Designing a minibinder for a Lactobacillaceae phage tail assembly chaperone

Target sequence: MLKIKLNLLKIKRTILIKGGASNVVKIANLSKFANNVALNQLKLVDANTDDTASLINSSNTMIDSQDAFIGEVEKSLKEVFHLNKKEVDRVMDEVSVPDLMAFVNYVYGRMNGATDEDFEQAPKD

Starting binder: SDEDLKEAKDLKKRAKKYYDSYNDALKEAEENGDSEESIEFIKFFIRSQKSLIGKLQGLIDELENN

Predicted complex (target, then binder):
Amino acid sequence: MLKIKLNLLKIKRTILIKGGASNVVKIANLSKFANNVALNQLKLVDANTDDTASLINSSNTMIDSQDAFIGEVEKSLKEVFHLNKKEVDRVMDEVSVPDLMAFVNYVYGRMNGATDEDFEQAPKD
Amino acid sequence: SDEDLKEAKDLKKRAKKYYDSYNDALKEAEENGDSEESIEFIKFFIRSQKSLIGKLQGLIDELENN
């Protein structure tokens, strides 16, 4: 069982999550979605598109990656962190994509042996 | 085409929502005295969304003028 602080989600409590293979796979998958957001941000900044279809497709890909990450976070809040509906709705309304990505990085690190002291922003004062 | 113009306008609207959200996050981070690294991370997202909006606006202008 891992103690996970929820302060990056603007929730003032600590929860216990199982560190077993099922949750490790789910958090690794969530981290993959976070990485895809960052990748698509970089690709669009450097994109040189000569036609309408290419720009529309690249724009859809970038925006869709942000939507998909948010959806995957919402799913994990229910399935891994077992937050109630009110908490999930509040996080989805109030927590920005950069802060959600920081939370994912924190949890991923904790599941791989990092401590709370390794994450200054996770115990944000 | 009319379909492309409609889609470009929709994409710009969706990108604007993310842009506004990231600016709100930046304002909060600055008020809370968050680390320079955290603030720069948010600014990266703002710059990226601003670039996207600009490219889509250029496309919209082109399609509306033809």

Every structure and every effect on binding described here comes from computation, not experiment.

1. Is S48A, in the binder's second helix, a predicted upgrade over the starting design? No, it's a sideways move. Ser48 hydrogen-bonds to target Gln41, including its backbone, while alanine only rests against that residue. Those bonds appear dispensable, and the starting design remains the incumbent.

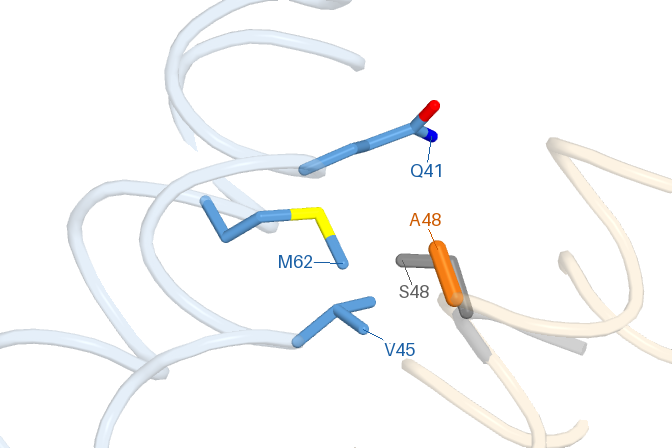
S48A beside target Gln41, Val45 and Met62, with the old side chain gray, the new one orange and target residues blue. In every panel, a dashed line is a polar contact in that particular model; the description keeps to bonds found in a majority of the models.

2. How would you describe the predicted impact of L52A? Positive, most likely. Leu52, in the second helix, lies against target Leu44, Ser59, Met62 and Ile63; alanine just grazes the first three. Binder Gln49 gains a hydrogen bond to target Gln41, while binder Glu7 loses one to target Asn60. A smaller side chain may let the helix settle better. This candidate becomes the incumbent.

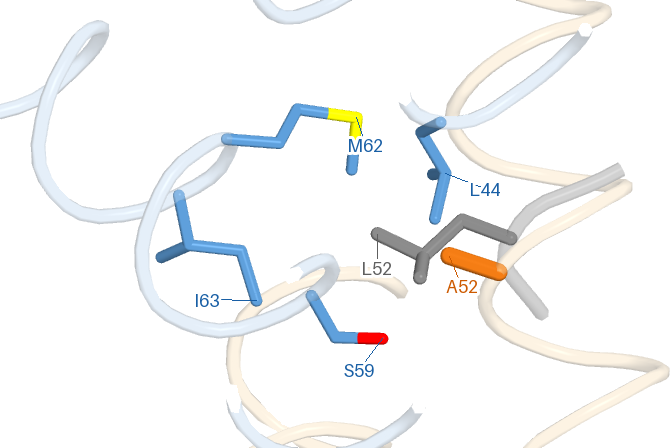
L52A with target Leu44, Ser59, Met62 and Ile63.

3. With F45S, is modelled binding tightened or loosened? Tightened, by the look of it. Phe45, also in the second helix, touches target Val37, Gln41, Pro98 and Met101, whereas serine hydrogen-bonds to Gln41. Binder Tyr22 now bonds to Gln41 too, as Ser48 and Gln49 let go of it, and binder Ala25 reaches target Pro98. Removing the ring may let the first helix draw closer. The edit is carried forward.

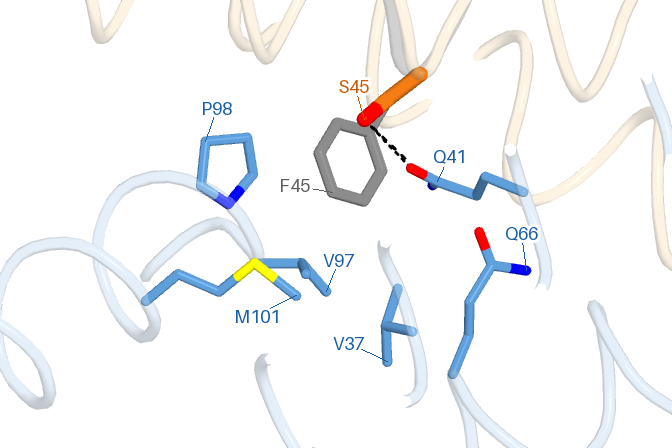
F45S with target Val37, Gln41, Pro98 and Met101.

4. Is the binder predicted to be worse than the incumbent after Y18T+F41Y+S48F? Yes, far worse, and no reliable pose emerges. In the incumbent, binder Tyr18 hydrogen-bonds to target Asp67, Phe41 covers target Pro98 and Met101, and Ser48 meets target Gln41. Shortening residue 18 or crowding the other two sites could hurt, but the edits cannot be separated. All are discarded.

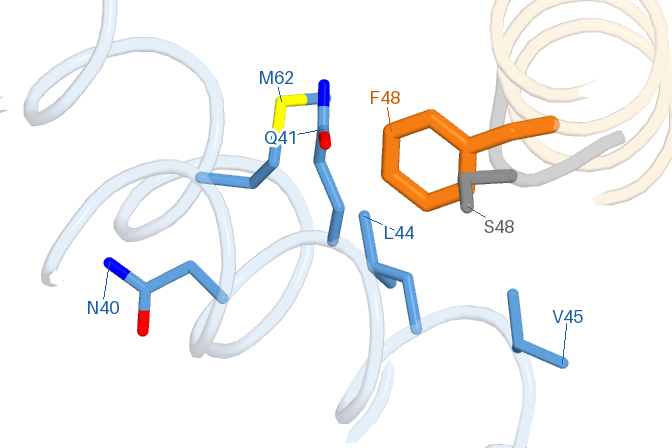
S48F with target Gln41, Leu44 and Val45.

5. Would you expect G58K to loosen the binder's hold? No, the predicted hold is about the same. Neither glycine nor lysine at this second-helix position makes lasting contact with the target, so the added charge seems to find no partner. The incumbent stays.

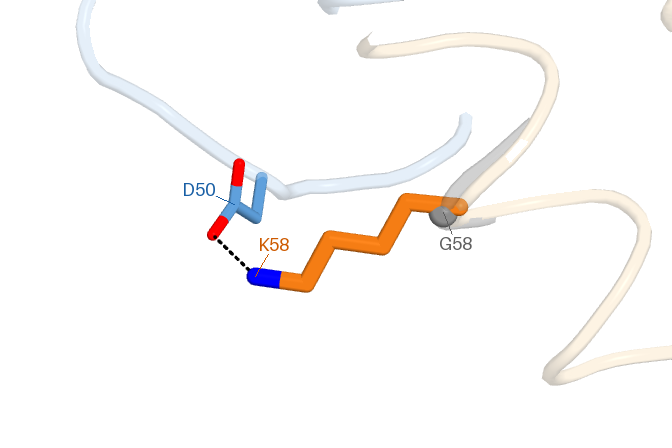
G58K with target Asp50.

6. Is L11M+E28R+S51D a predicted upgrade? No, it's a steep downgrade, without a trustworthy pose. In the incumbent, binder Leu11 nestles among target Ile56, Ser59, Asn60 and Ile63, Glu28 pairs with target Lys10, and Ser51 skims target Leu44 and Val45. Reversing the charge facing Lys10, or placing an acid beside nonpolar residues, might be costly, though no single edit can be blamed. None is kept.

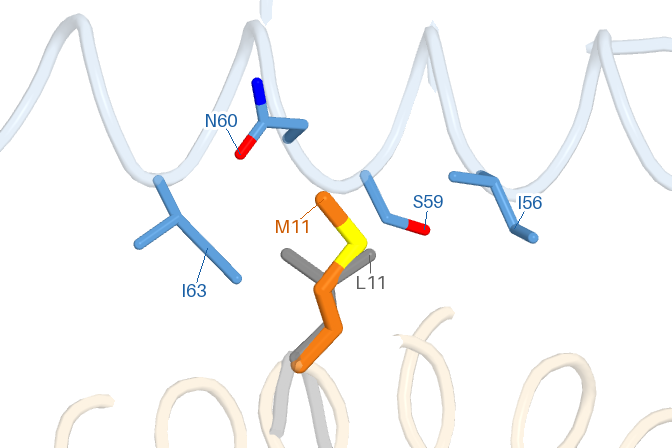
L11M, laid onto the earlier design's pose, with target Ile56, Ser59, Asn60 and Ile63.

7. What is the predicted impact of Y22Q? Negative, most likely. Tyr22, in the first helix, hydrogen-bonds to target Gln41 and Gln66 and lies against Gln66, Val97 and Pro98. Glutamine retains only the Gln66 bond and the Pro98 contact. Tyrosine's broad ring and polar tip seem to suit this mixed surface better, and it stays.

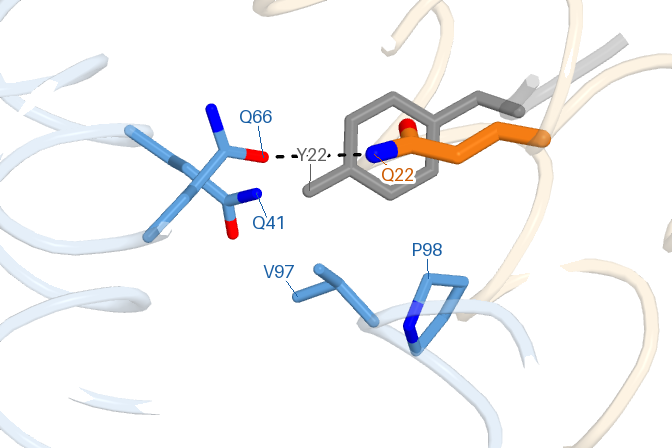
Y22Q with target Gln41, Gln66, Val97 and Pro98.

8. With N32R+S38K+K55R, is modelled binding tightened or loosened? Tightened, it appears. Binder Asn32 and Ser38 have no steady partners, but Arg32 and Lys38 both form salt bridges with target Asp99, and Lys38 also leans on target Pro98. Further along the second helix, Arg55 keeps lysine's hydrogen bond to the target's Leu44 backbone and adds a salt bridge to target Asp50. Matching these acids plausibly helps, and all three edits enter the incumbent together.

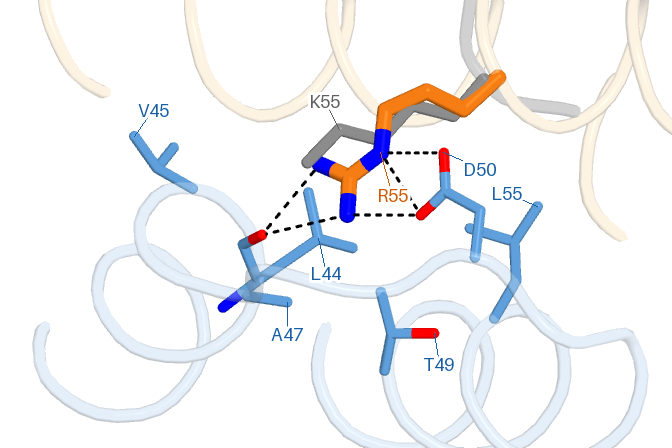
K55R with target Leu44, Thr49, Asp50 and Leu55.

9. Is the binder predicted to be worse after G33P? No, it binds about the same. Gly33, in the loop between the helices, only brushes target Lys124, and proline has no steady contact. The loop seems to tolerate stiffening without benefiting, so glycine stays.

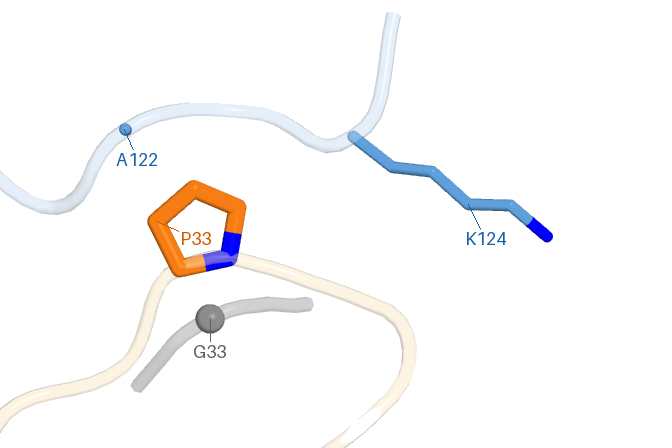
G33P with target Ala122 and Lys124.

10. Would you expect F44Y to loosen the hold? No, the computed hold is essentially unchanged. Either ring projects from the binder's second helix onto target Gln41, Leu42 and Val45, and the added hydroxyl gains no hydrogen bond to the target. The incumbent keeps phenylalanine.

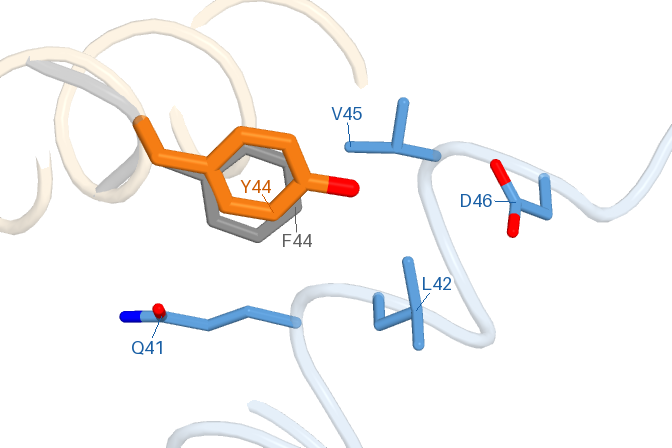
F44Y with target Gln41, Leu42 and Val45.

11. Is R32Q a predicted upgrade? No, it's a sideways step. Glutamine, at the end of the binder's first helix, gives up arginine's salt bridge to target Asp99 and finds no replacement. Binder Lys38 may be enough to satisfy that acid. Arg32 stays.

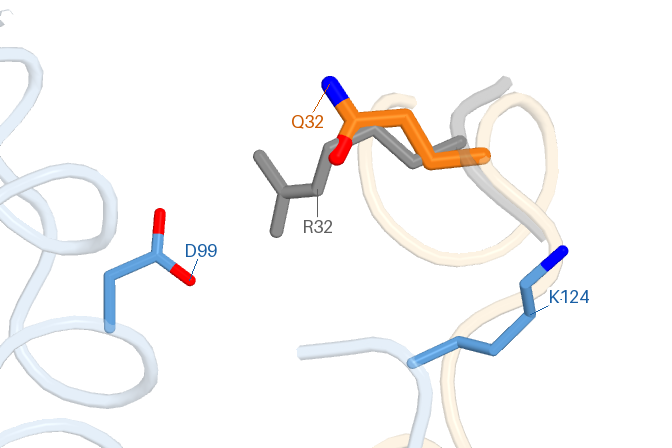
R32Q with target Asp99 and Lys124.

12. How would you describe the predicted impact of S35T? Negligible, most likely. Ser35, in the binder's loop, hydrogen-bonds to target Asp125, while threonine makes no lasting contact. A bond to the very end of the target chain, which may be mobile, seems worth little. The edit is dropped.

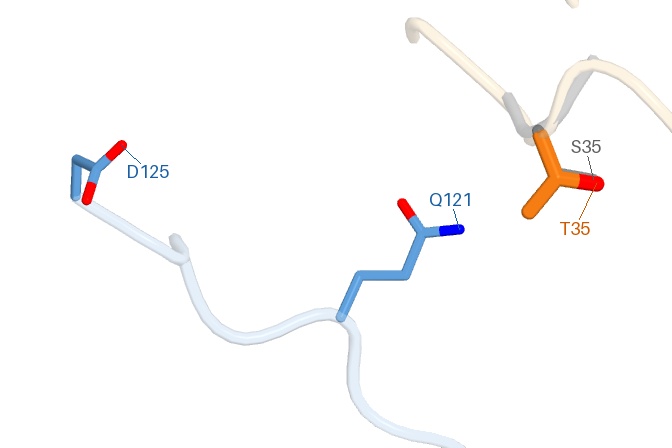
S35T with target Gln121 and Asp125.

13. With R14A+E28L+D34Q, is modelled binding tightened or loosened? Greatly loosened, by the look of it, and the pose is uncertain. Alanine cannot reproduce binder Arg14's salt bridges to target Asp64 and Asp67, nor leucine Glu28's bridge to target Lys10. Removing the binder's acids at 28 and 34 should ease repulsion from target Asp99, but any relief is apparently outweighed. Individual costs are unknown, and the incumbent stands.

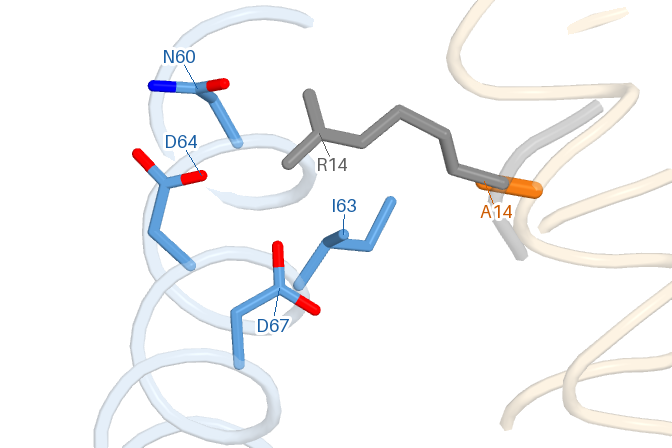
R14A, laid onto the earlier design's pose, with target Ile63, Asp64 and Asp67.

14. Is the binder predicted to be worse after R32N? No, it binds about as well. Restoring the original asparagine again removes the bridge to target Asp99 at no clear cost. This suggests that candidate 8 owes its gain to S38K, K55R or both. The incumbent is unchanged.

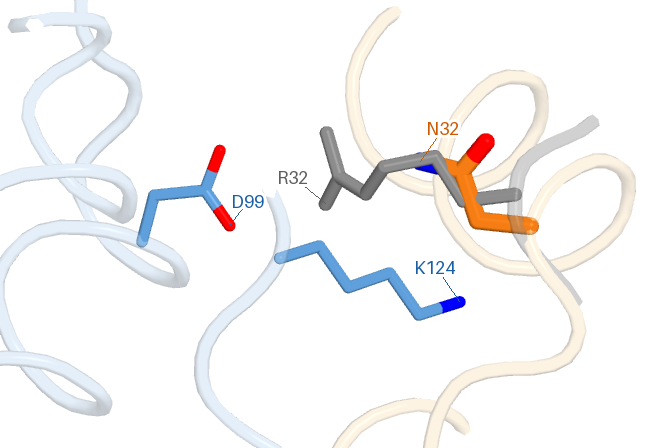
R32N with target Asp99 and Lys124.

15. Would you expect Y18L to loosen the hold? Yes, the predicted hold loosens sharply. Tyr18, in the first helix, lies against target Gln66 and Ile70 and hydrogen-bonds to Asp67, including its backbone. Leucine touches target Ile63 and Gln66 but cannot make those bonds, and binder Gln49 loses its bond to Gln66 as well. Tyrosine's reach and hydroxyl probably anchor this region, which may also help explain candidate 4. Tyr18 stays.

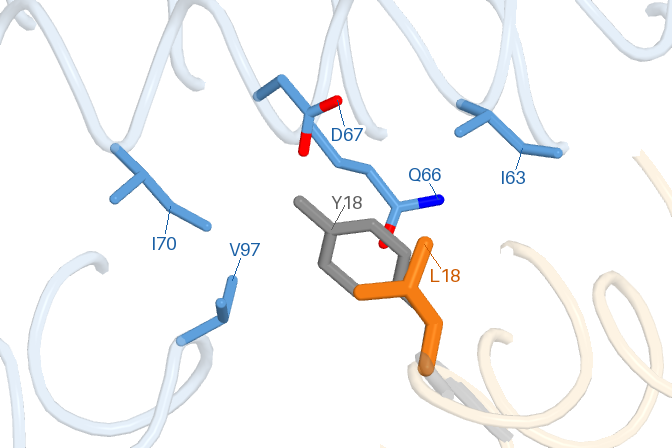
Y18L with target Ile63, Gln66, Asp67 and Ile70.

16. Is L11M+F44Q+A52D a predicted upgrade? No, it's a large downgrade. Binder Met11 loses leucine's contact with target Ile63, and Gln44 keeps only target Leu42 of the ring's three partners. Asp52 hydrogen-bonds to target Ser59 but brings a charge against nonpolar Leu44 and Met62. Binder Asp4 and Glu7 also slip off target Ile56. Thinner packing and a partly buried acid may both contribute. The candidate is set aside.

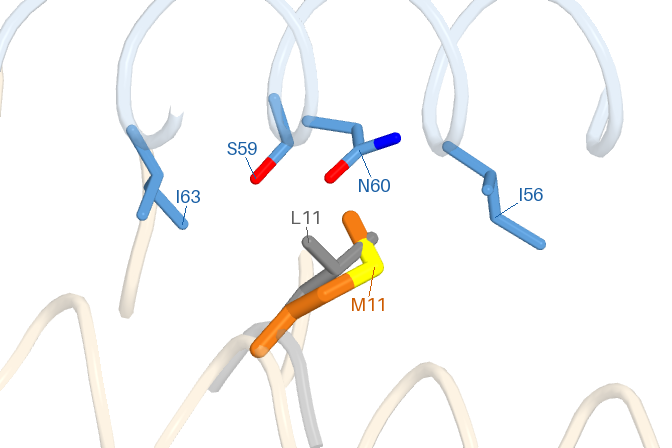
L11M with target Ile56, Ser59, Asn60 and Ile63.

The best design overall is candidate 8, carrying L52A+F45S+N32R+S38K+K55R. It has a confidently modelled interface and is predicted to bind far better than the starting design.

Final binder: SDEDLKEAKDLKKRAKKYYDSYNDALKEAEERGDSEEKIEFIKFSIRSQKSAIGRLQGLIDELENN

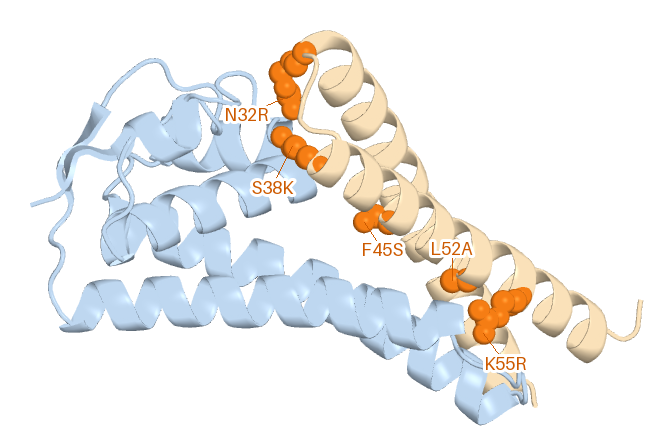
The final complex, with the target pale blue, the binder pale orange and side chains that differ from the start as orange spheres.

On the binder's first helix, the predictions favor tyrosine at 18, reaching target Asp67, and at 22, spanning target Gln41, Gln66, Val97 and Pro98. Leu11 against target Ile56 and Ile63, Arg14 facing target Asp64 and Asp67, and Glu28 facing target Lys10 also look worth keeping, although they were changed only in combinations.

On the second helix, the predictions favor small residues at 45 and 52, tolerate either phenylalanine or tyrosine at 44, and prefer Lys38 and Arg55, taken together, opposite target Asp99 and Asp50. The edits tried at binder positions 32, 33, 35 and 58, and alanine at 48, make little computed difference on their own.

The predictions argue against replacing Tyr18 or Tyr22 with shorter side chains and against the original bulk at 45 and 52. More tentatively, they discourage removing the binder's charges at 14 and 28 or placing acids beside target Leu44.